Nanobody design against a DNA-binding response regulator

The target was a DNA-binding response regulator from Betaproteobacteria.

Target sequence: MQTIVPQALLIIDDHPVYREALAEILLKQFSTLGIDIKTASNANDGITLVDASEKNWVILLDVLMPGLNGLAGIKVFKQKHSVAHVVSISGLDTQIWEPKVVAAGATLFLSKNYTSLNIFQKLKPLFEDFQSNKAQSVAIEDHKLRLTQRQLEVLQLIALGHPNKIIADYLDIKEQTVKIHINQIFKELRVFNRTQAVLKAQKHQLLTAENVVSNHTP

Starting nanobody, numbered sequentially along the chain: QVQLQESGGGLVQPGGSLRLSCSASGSISSMNIVGWYRQALGKQRELVANILSNGGLLYIDSVKGRFTISRDNAKNMVYLQMNSLKPEDTAVYFCNAQKFPGGRKPRREDYWGQGTQVTVSS

This is the structural model for those sequences.
């Protein structure tokens, strides 16, 4: 399994005042974490920048841009091997648009009504897996995990390190069905990859380590 | 090829404890997953707790903190310590073992016990 480690943020927005103001504030905040910030005024320029770069990216993409490609832009960036996440940002109604952008592959939907600092706080977790640092556990919210029985079976096989094709063979289902279950597990655990899913399940004590008796070797 | 036999079920009051045991006729250390499922009347069988071959333990949320799964590989035994029992824990409890095939046999092998009744009632 391949993990994409984001190193940079690309802000794509055709409104220059908003784009530059947001970039300035995010640069101040993310520079302390070693994360680069770049901007583009349209999707095509953003694609050129990503394709020419050696970095892995989080894309902050305005849904409503010239060229009629808000949802299509999500799919284009999501297909790139160097794009870890696509985050949609918009002044449009969240209730209407969030399901559409998530279905197209966006990791998050953010409102332009948020302050730039609030936007930073919502983006920051996308880079924290990059640092592999778990020292921060300040506010504990009890989130009730609601995994189905099939999803628990898939999670167990993920925890054993099996790839999707092997999981499919063991469960006697199609590989595409395994991918669907994995996506739903990621949504329920609020994680973005298999490593995070296992760590999150351990943190919630859904998965724990076997006691001393299990270390006995006959 | 492995036969599993449960014991330790019974009637207990809410807040009480029971310890279930599962005896295996073969080596449980060679199994990829061993554990416990339960089936309440009129419900589908559901996972309760598993031990994974990499040492991981999995519990469903409703039993987390109350139930403890363990094993003794030398004795081929799997245990489920059930504390702070609630009426909703009432079910038939089944021991399960799963072996993942190698080579050209793609489907896992499932082994099940016959079940032991646990009833939590005042």
């Amino acid at each position: 399994m391949q993990t994409i480690v984001p190193q940079a943020l690309l802000i794509i927005d055709d409104h220059p005042v908003y784009r530059e103001a947001l970039a300035e504030i995010l640069l101040k905040q993310f520079s302390t974490l070693g994360i680069d910030i770049k901007t583009a005024s349209n999707a095509n320029d953003g694609i050129t920048l990503v394709d020419a770069s050696e970095k892995n990216w989080v894309i902050l993409l305005d849904v409503l841009m010239p060229g009629l490609n808000g949802l299509a832009g999500i799919k284009v960036f999501k297909q790139k091997h160097s794009v870890a996440h696509v985050v949609s940002i918009s002044g449009l109604d969240t209730q209407i648009w969030e399901p559409k952008v998530v279905a197209a592959g966006a990791t998050l939907f953010l409102s332009k009504n948020y302050t730039s600092l609030n936007i930073f706080q919502k983006l920051k977790p996308l880079f924290e897996d990059f640092q592999s640092n778990k020292a921060q556990s300040v506010a504990i919210e009890d989130h009730k995990l609601r995994l189905t029985q099939r999803q628990l079976e898939v999670l167990q096989l993920i925890a054993l390190g099996h790839p999707n094709k092997i999981i499919a063979d063991y469960l006697d289902i199609k590989e595409q069905t395994v991918k669907i279950h994995i996506n739903q597990i990621f949504k329920e655990l609020r994680v973005f990859n298999r490593t995070q899913a296992v760590l999150k399940a351990q943190k919630h004590q859904l998965l724990t380590a076997e006691n001393v008796v299990s270390n006995h070797t006959p | 090829q492995v036969q599993l036999q449960e014991s330790g079920g019974g009637l207990v009051q809410p807040g009480g404890s029971l310890r279930l045991s599962c005896s295996a006729s073969g080596s449980i250390s060679s199994m990829n997953i061993v554990g416990w499922y339960r089936q309440a009347l009129g419900k589908q069988r559901e996972l309760v707790a598993n031990i994974l071959s990499n040492g991981g333990l999995l519990y469903i949320d409703s039993v987390k903190g109350r139930f403890t799964i363990s094993r003794d590989n030398a004795k081929n035994m799997v245990y489920l310590q059930m504390n702070s029992l609630k009426p909703e824990d009432t079910a038939v409890y089944f021991c399960n073992a799963q072996k993942f095939p190698g080579g050209r046999k793609p489907r896992r092998e499932d082994y099940w016990g016959q079940g032991t009744q646990v009833t939590v009632s005042s």

None of these binders was made or assayed, so every structure and effect on binding is a prediction.

Round 1 made two changes in the binder's CDR2, Leu52→Lys and Leu57→Arg, and the modelled interaction got weaker. In the starting design, Leu52 lay against target Gln156 and Leu160. Leu57 formed a backbone hydrogen bond with target Thr208 and rested along Thr208, Ala209 and Glu210. The variant could not be placed reliably, so its contacts were unknown. Long, charged side chains may have been costly to bury, but the two effects could not be separated. The starting design remained the baseline.

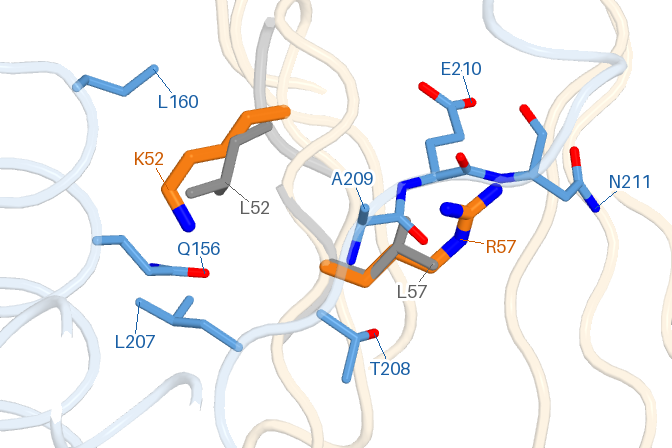
Leu52→Lys and Leu57→Arg laid onto the earlier pose near target Gln156, Leu160 and Leu207 to Asn211, with old side chains gray, new ones orange and target residues blue. Throughout, dashed lines are the polar contacts of just the one model drawn; a bond that most other predictions lack is treated as absent in the text.

Round 2 combined Ile33→Leu in CDR1 with Gly56→Leu in CDR2. The modelled interaction got much stronger. Ile33 had touched target Gln156 and Leu160, whereas Leu33 kept only Gln156. Gly56 had just grazed target Thr208, and Leu56 extended that light contact to Ala159, Gln202, Leu207 and Ala209. Elsewhere, binder Leu47 lost its contact with target Leu152. Leu56 may have covered a partly nonpolar patch that glycine left open, although its contacts were faint and neither change was tried alone. Both entered the baseline.

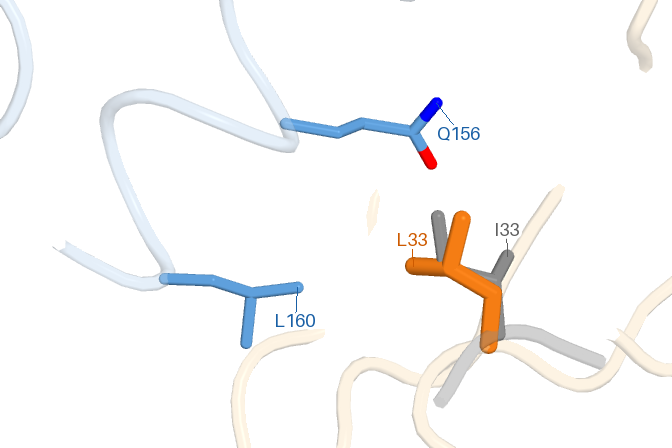
Ile33→Leu beside target Gln156 and Leu160.

In round 3, Leu52→Val with Pro106→Trp was predicted to be very harmful. Leu52 had been in contact with target Gln156 and Leu160, and Pro106 in CDR3 with target Asp169 and Tyr170. No trustworthy arrangement of the new complex emerged. Valine might have fallen short of the target helix, or tryptophan might have disturbed a loop shaped by proline. Neither was kept.

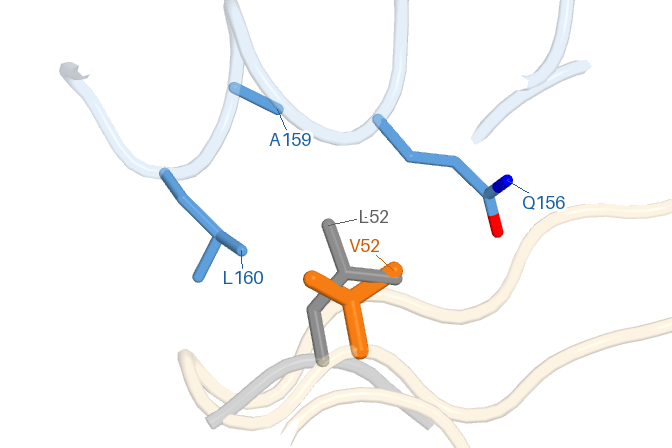
Leu52→Val with target Gln156, Ala159 and Leu160.

Round 4 tried Leu33→Arg alone, which made the modelled interaction much weaker. Leu33 had sat against target Gln156, and with arginine the binder had no well-defined placement. The nearby target surface includes Leu157, Leu160 and Leu171, so a long, charged side chain probably fitted poorly, even with the target's acidic Glu153 in the vicinity. Leucine stayed.

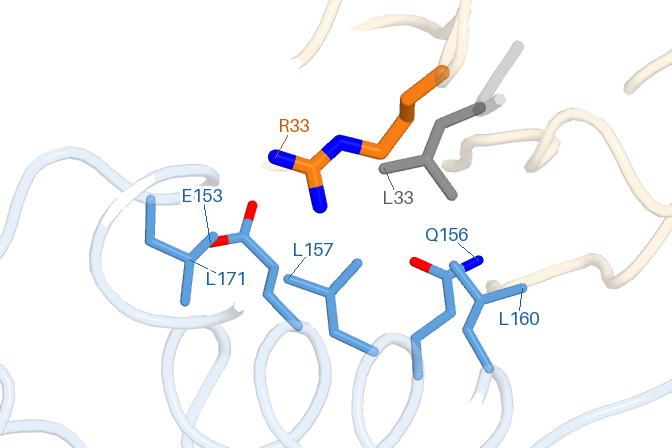
Leu33→Arg among target Glu153, Gln156, Leu157, Leu160 and Leu171.

Leu52→Met, in round 5, was predicted to be harmless but brought no gain. Methionine preserved leucine's contacts with target Gln156 and Leu160 and also reached Ala159. A flexible nonpolar side chain of similar volume seemed able to do the same job against this helix. The baseline kept Leu52.

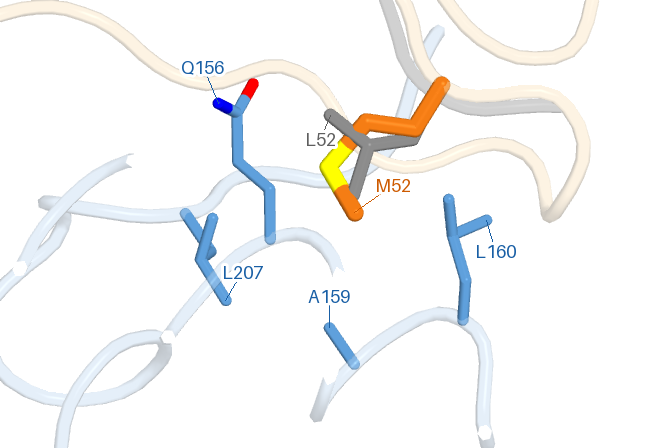
Leu52→Met next to target Gln156, Ala159, Leu160 and Leu207.

Round 6 paired Asn54→Val with Leu57→Thr in CDR2, and the modelled interaction weakened sharply. Asn54 had hydrogen-bonded to the backbone of target Ala159 and leaned on Leu160. Leu57 had paired with the backbone of target Thr208 while touching Ala209 and Glu210. The variant's position was too uncertain to read contacts from. Valine has no side-chain hydrogen-bonding group, and threonine offers less nonpolar surface than leucine, so either could have been responsible. Both were dropped.

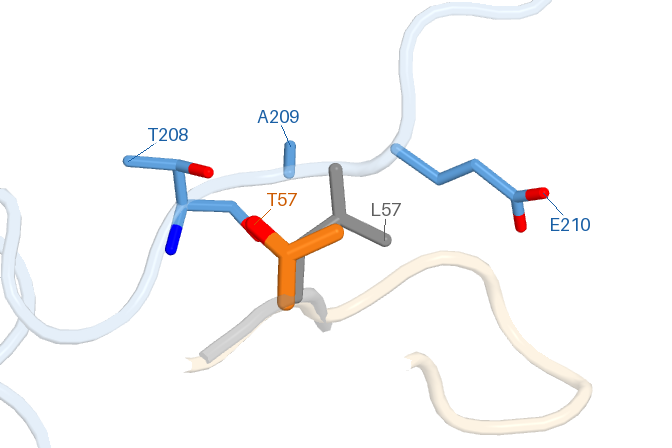
Leu57→Thr laid onto the earlier pose beside target Thr208, Ala209 and Glu210.

In round 7, Tyr59→Gly left the modelled interaction about as strong as before. This CDR2 position formed a backbone hydrogen bond with target Leu206 whether it held tyrosine or glycine. The aromatic ring therefore appeared to contribute little on balance. The baseline was unchanged.

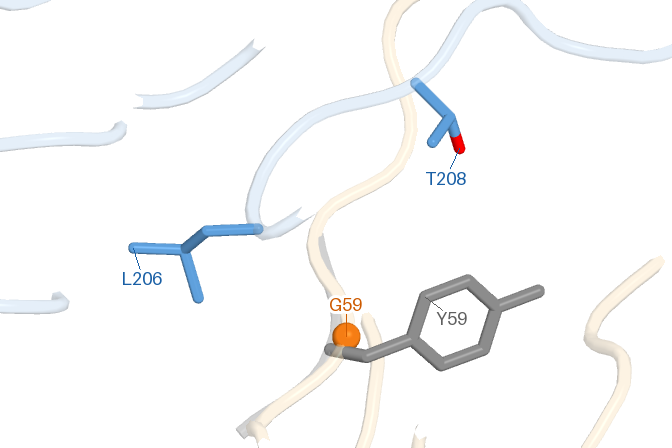
Tyr59→Gly near target Leu206 and Thr208.

Round 8 tried Tyr59→Val, and the modelled interaction got stronger. The backbone bond to target Leu206 persisted, and the neighbouring binder residue, Leu58, now also pressed against Leu206. Valine branches close to the backbone and favors an extended strand, so it may have held this segment against the target better than tyrosine or flexible glycine did. Val59 was carried forward.

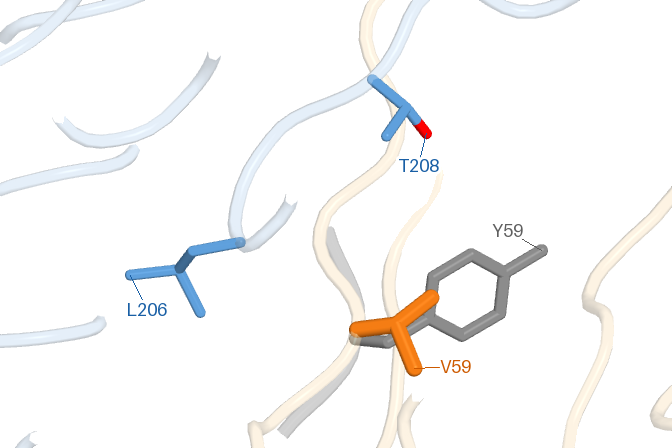
Tyr59→Val near target Leu206 and Thr208.

Ser29→Met in CDR1, the change in round 9, was predicted to be neutral. Neither side chain made a lasting contact with the target, which probably explains the indifference. Binder Asn50 stopped packing against target Gln156, at no apparent cost. Serine was retained.

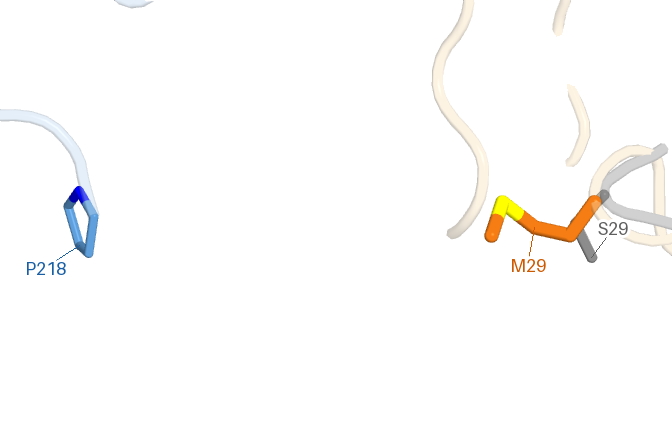
Ser29→Met with target Pro218.

Round 10 introduced Leu57→Glu and Leu58→Val, together predicted to be strongly harmful. Glu57 kept the backbone bond to target Thr208 and the contact with Glu210, and added contact with Ala209 and a hydrogen bond to the backbone of Asn211. Val58 still met target Gln156 and Leu207 but lost Leu206. Placing a negative charge beside target Glu210, shortening the side chain at binder position 58, or both may have outweighed the added hydrogen bond. The baseline kept both leucines.

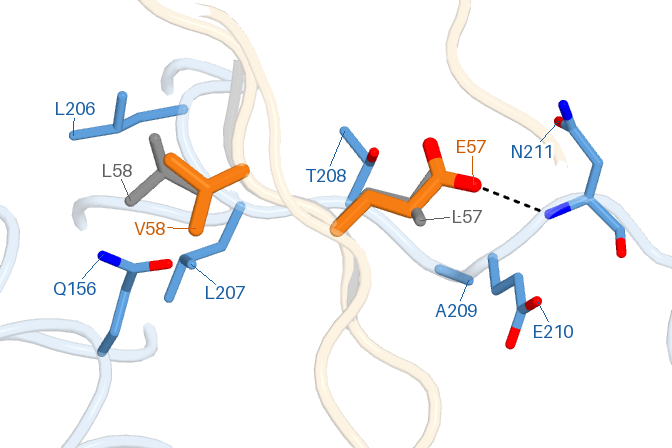
Leu57→Glu and Leu58→Val with target Gln156 and Leu206 to Asn211.

With Phe100→Asp in round 11, the modelled interaction became far weaker. The CDR3 phenylalanine had lain against target Leu157 and Tyr170, while aspartate only brushed His162 and Tyr170. New packing of binder Arg71 against target Glu210, and of binder Arg108 against target Tyr170, did not compensate. A small charged group was probably a poor partner for this largely nonpolar patch, and it was not adopted.

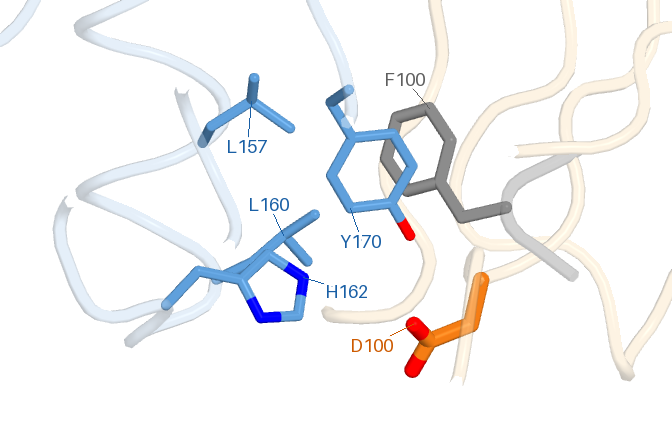
Phe100→Asp beside target Leu157, Leu160, His162 and Tyr170.

Round 12 combined Gly55→Ser and Leu57→Phe, and the pair was predicted to be very harmful. In the baseline, these CDR2 residues made backbone hydrogen bonds with target Glu210 and Thr208, respectively. The variant gave no dependable binding geometry. Glycine can adopt backbone angles that are difficult for serine, and a phenyl ring needs more room than leucine, so either might have upset the close backbone pairing. Neither was carried forward.

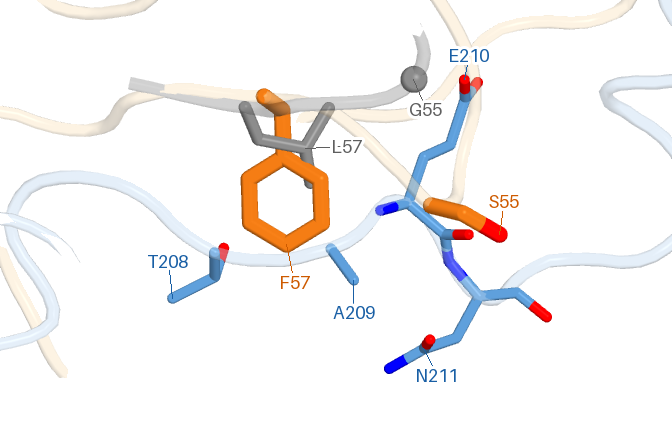
Gly55→Ser and Leu57→Phe laid onto the earlier pose along target Thr208 to Asn211.

Round 13 made Phe100→Val and Pro106→Lys in CDR3, with essentially no effect on the strength of the modelled interaction. Val100 kept contact with target Tyr170 and exchanged Leu157 for His162. Pro106 had touched target Tyr170, but Lys106 found no consistent partner. Meanwhile binder Leu33 reached target Leu160, and binder Gln98 both packed against and hydrogen-bonded to target Tyr170. These gains may have balanced the losses, and valine, unlike aspartate, kept position 100 nonpolar. The baseline stood.

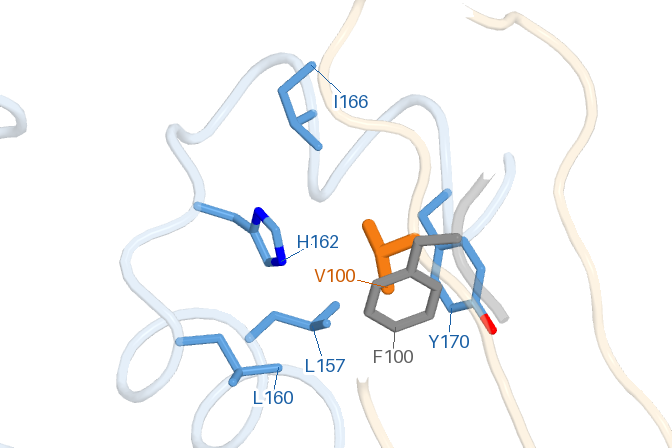
Phe100→Val among target Leu157, Leu160, His162, Ile166 and Tyr170.

Pro101→Ile, in round 14, was predicted to be helpful. The CDR3 proline had no persistent contact with the target, and isoleucine only skimmed target Tyr170. So faint a contact did not explain the gain, though removing proline's backbone constraint may have let the loop settle more favorably. Ile101 joined the baseline.

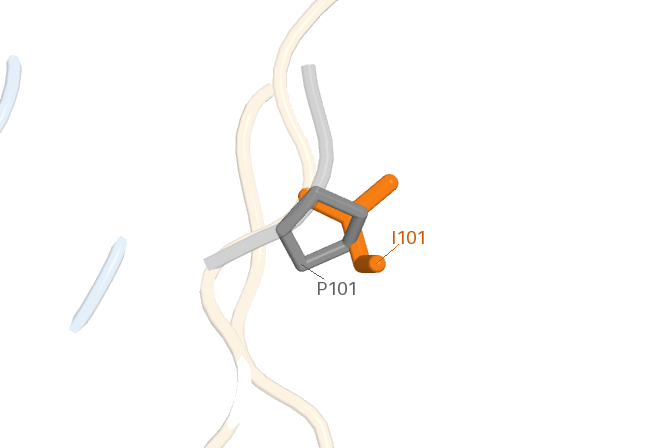
Pro101→Ile, with no target residue near enough to be drawn.

In round 15, Leu52→Phe made the modelled interaction much weaker. The ring kept the contacts with target Gln156 and Leu160 and added Ala159 and Leu207. Binder Leu33 also gained target Leu160, and binder Pro106 gained target Ile166. The contacts alone did not account for the loss. Since methionine had been tolerated, a rigid, wider ring may have crowded the space between the target's helix and strand. Leu52 remained.

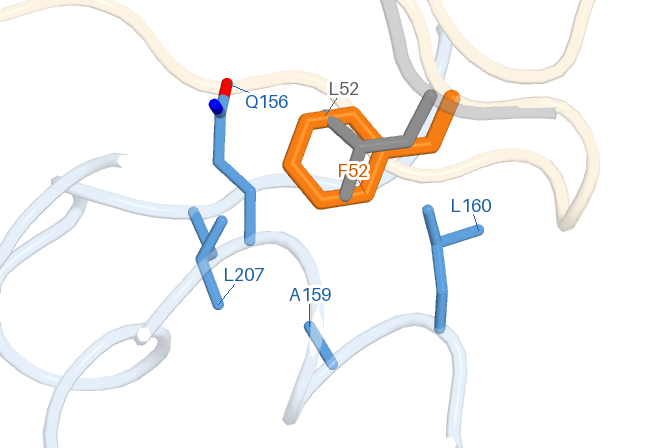
Leu52→Phe next to target Gln156, Ala159, Leu160 and Leu207.

Round 16 tested Leu57→Phe by itself, and it was predicted to be highly harmful. Leu57 had supplied the backbone bond to target Thr208 and contact with Glu210, whereas the variant could not be positioned with any certainty. The ring may have been too bulky to lie along the target strand. This change could have sufficed for the loss in round 12, which left the effect of Gly55→Ser unresolved. Leucine was kept.

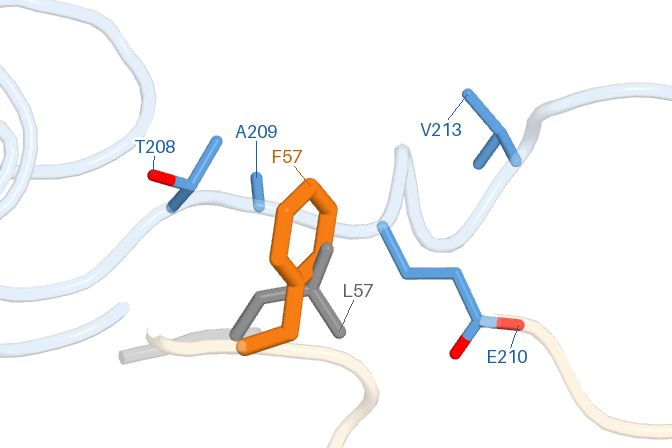
Leu57→Phe with target Thr208, Ala209, Glu210 and Val213.

Gly55→Asp and Phe100→Pro came together in round 17, and the modelled interaction got far weaker. Gly55 had bonded to the backbone of target Glu210, and Phe100 had nestled against target Leu157, His162 and Tyr170. There was no reliable model of the new contacts. Aspartate could have strained the CDR2 turn or been repelled by target Glu210, while proline could have bent CDR3 as well as removing the aromatic ring. Both were discarded.

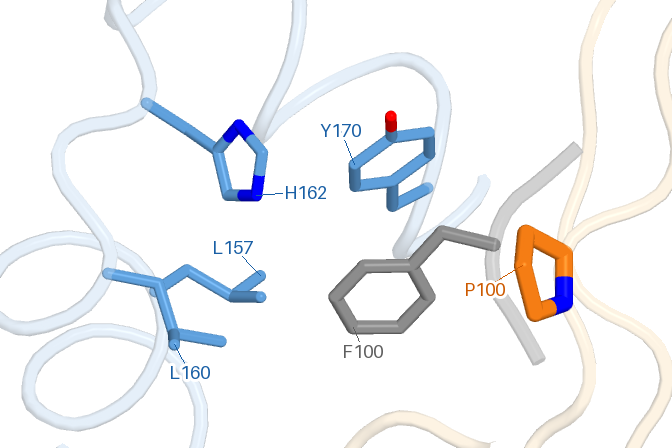
Phe100→Pro laid onto the earlier pose near target Leu157, Leu160, His162 and Tyr170.

Round 18 paired Asn32→Gly in CDR1 with Ile101→Val in CDR3, which was predicted to be harmless, though no improvement. Before and after, binder position 32 lightly touched target Leu160 and position 101 lightly touched target Tyr170. Binder Leu47 regained contact with target Leu152. Both changed positions seemed peripheral, and valine shares isoleucine's branched, nonpolar character. The baseline stayed as it was.

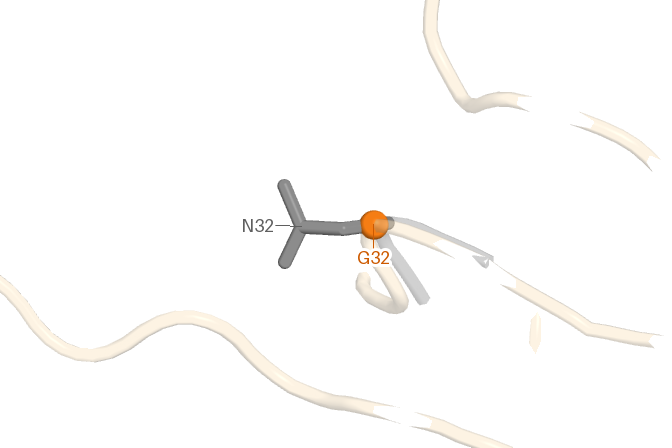
Asn32→Gly, with no target residue near enough to be drawn.

The best design overall was the baseline set in round 14, carrying Ile33→Leu, Gly56→Leu, Tyr59→Val and Pro101→Ile. Its modelled interaction was much stronger than that of the starting design, and its interface was predicted with confidence.

Final sequence: QVQLQESGGGLVQPGGSLRLSCSASGSISSMNLVGWYRQALGKQRELVANILSNGLLLVIDSVKGRFTISRDNAKNMVYLQMNSLKPEDTAVYFCNAQKFIGGRKPRREDYWGQGTQVTVSS

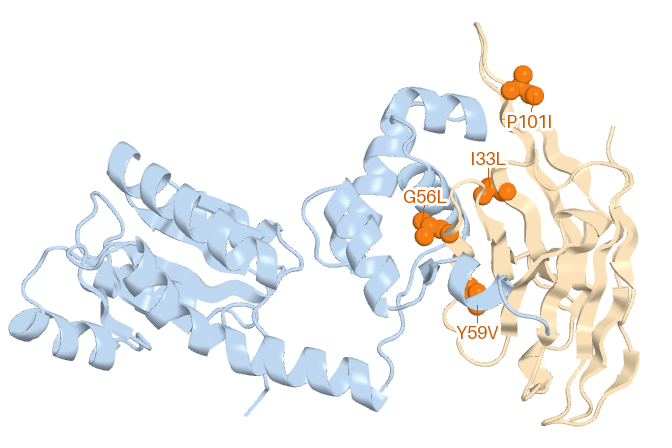
The whole final complex, with the target pale blue, the binder pale orange and the side chains that differ from the start as orange spheres.

Against this target, the predictions favored a binder whose CDR2 paired backbone to backbone with the target segment from Leu206 to Glu210. Binder Gly55, Leu57 and Val59 bonded to target Glu210, Thr208 and Leu206, respectively, while binder Leu58 bridged target Gln156, Leu206 and Leu207. Valine was preferred to tyrosine or glycine at position 59. Leucine was the safest choice at 57, where every variant with a replacement fared worse, although only phenylalanine was tried alone. Binder Asn54, which bonded to the backbone of target Ala159, seemed worth keeping along with Gly55 and Leu58, but these were only ever changed in pairs with other positions.

Over the target helix bearing Gln156 and Leu160, the predictions favored medium-sized nonpolar side chains on the binder: leucine or methionine at 52, and leucines at 33 and 56, whose benefit was seen only jointly. Near target Leu157, His162 and Tyr170, they favored a nonpolar residue at binder position 100, either phenylalanine or, alongside Lys106, valine. Isoleucine was preferred to proline at 101, and valine was tolerated there alongside Gly32. The binder's framework added hydrogen bonds from Leu47, Asp61 and Lys64 and a salt bridge from Arg71 to target Glu210, but those positions were never varied.

The predictions argued most clearly against arginine at binder position 33, aspartate at 100 and phenylalanine at 52 or 57. Added contacts did not by themselves strengthen the modelled interaction, which seemed to depend more on nonpolar side chains of suitable size around an undisturbed backbone pairing.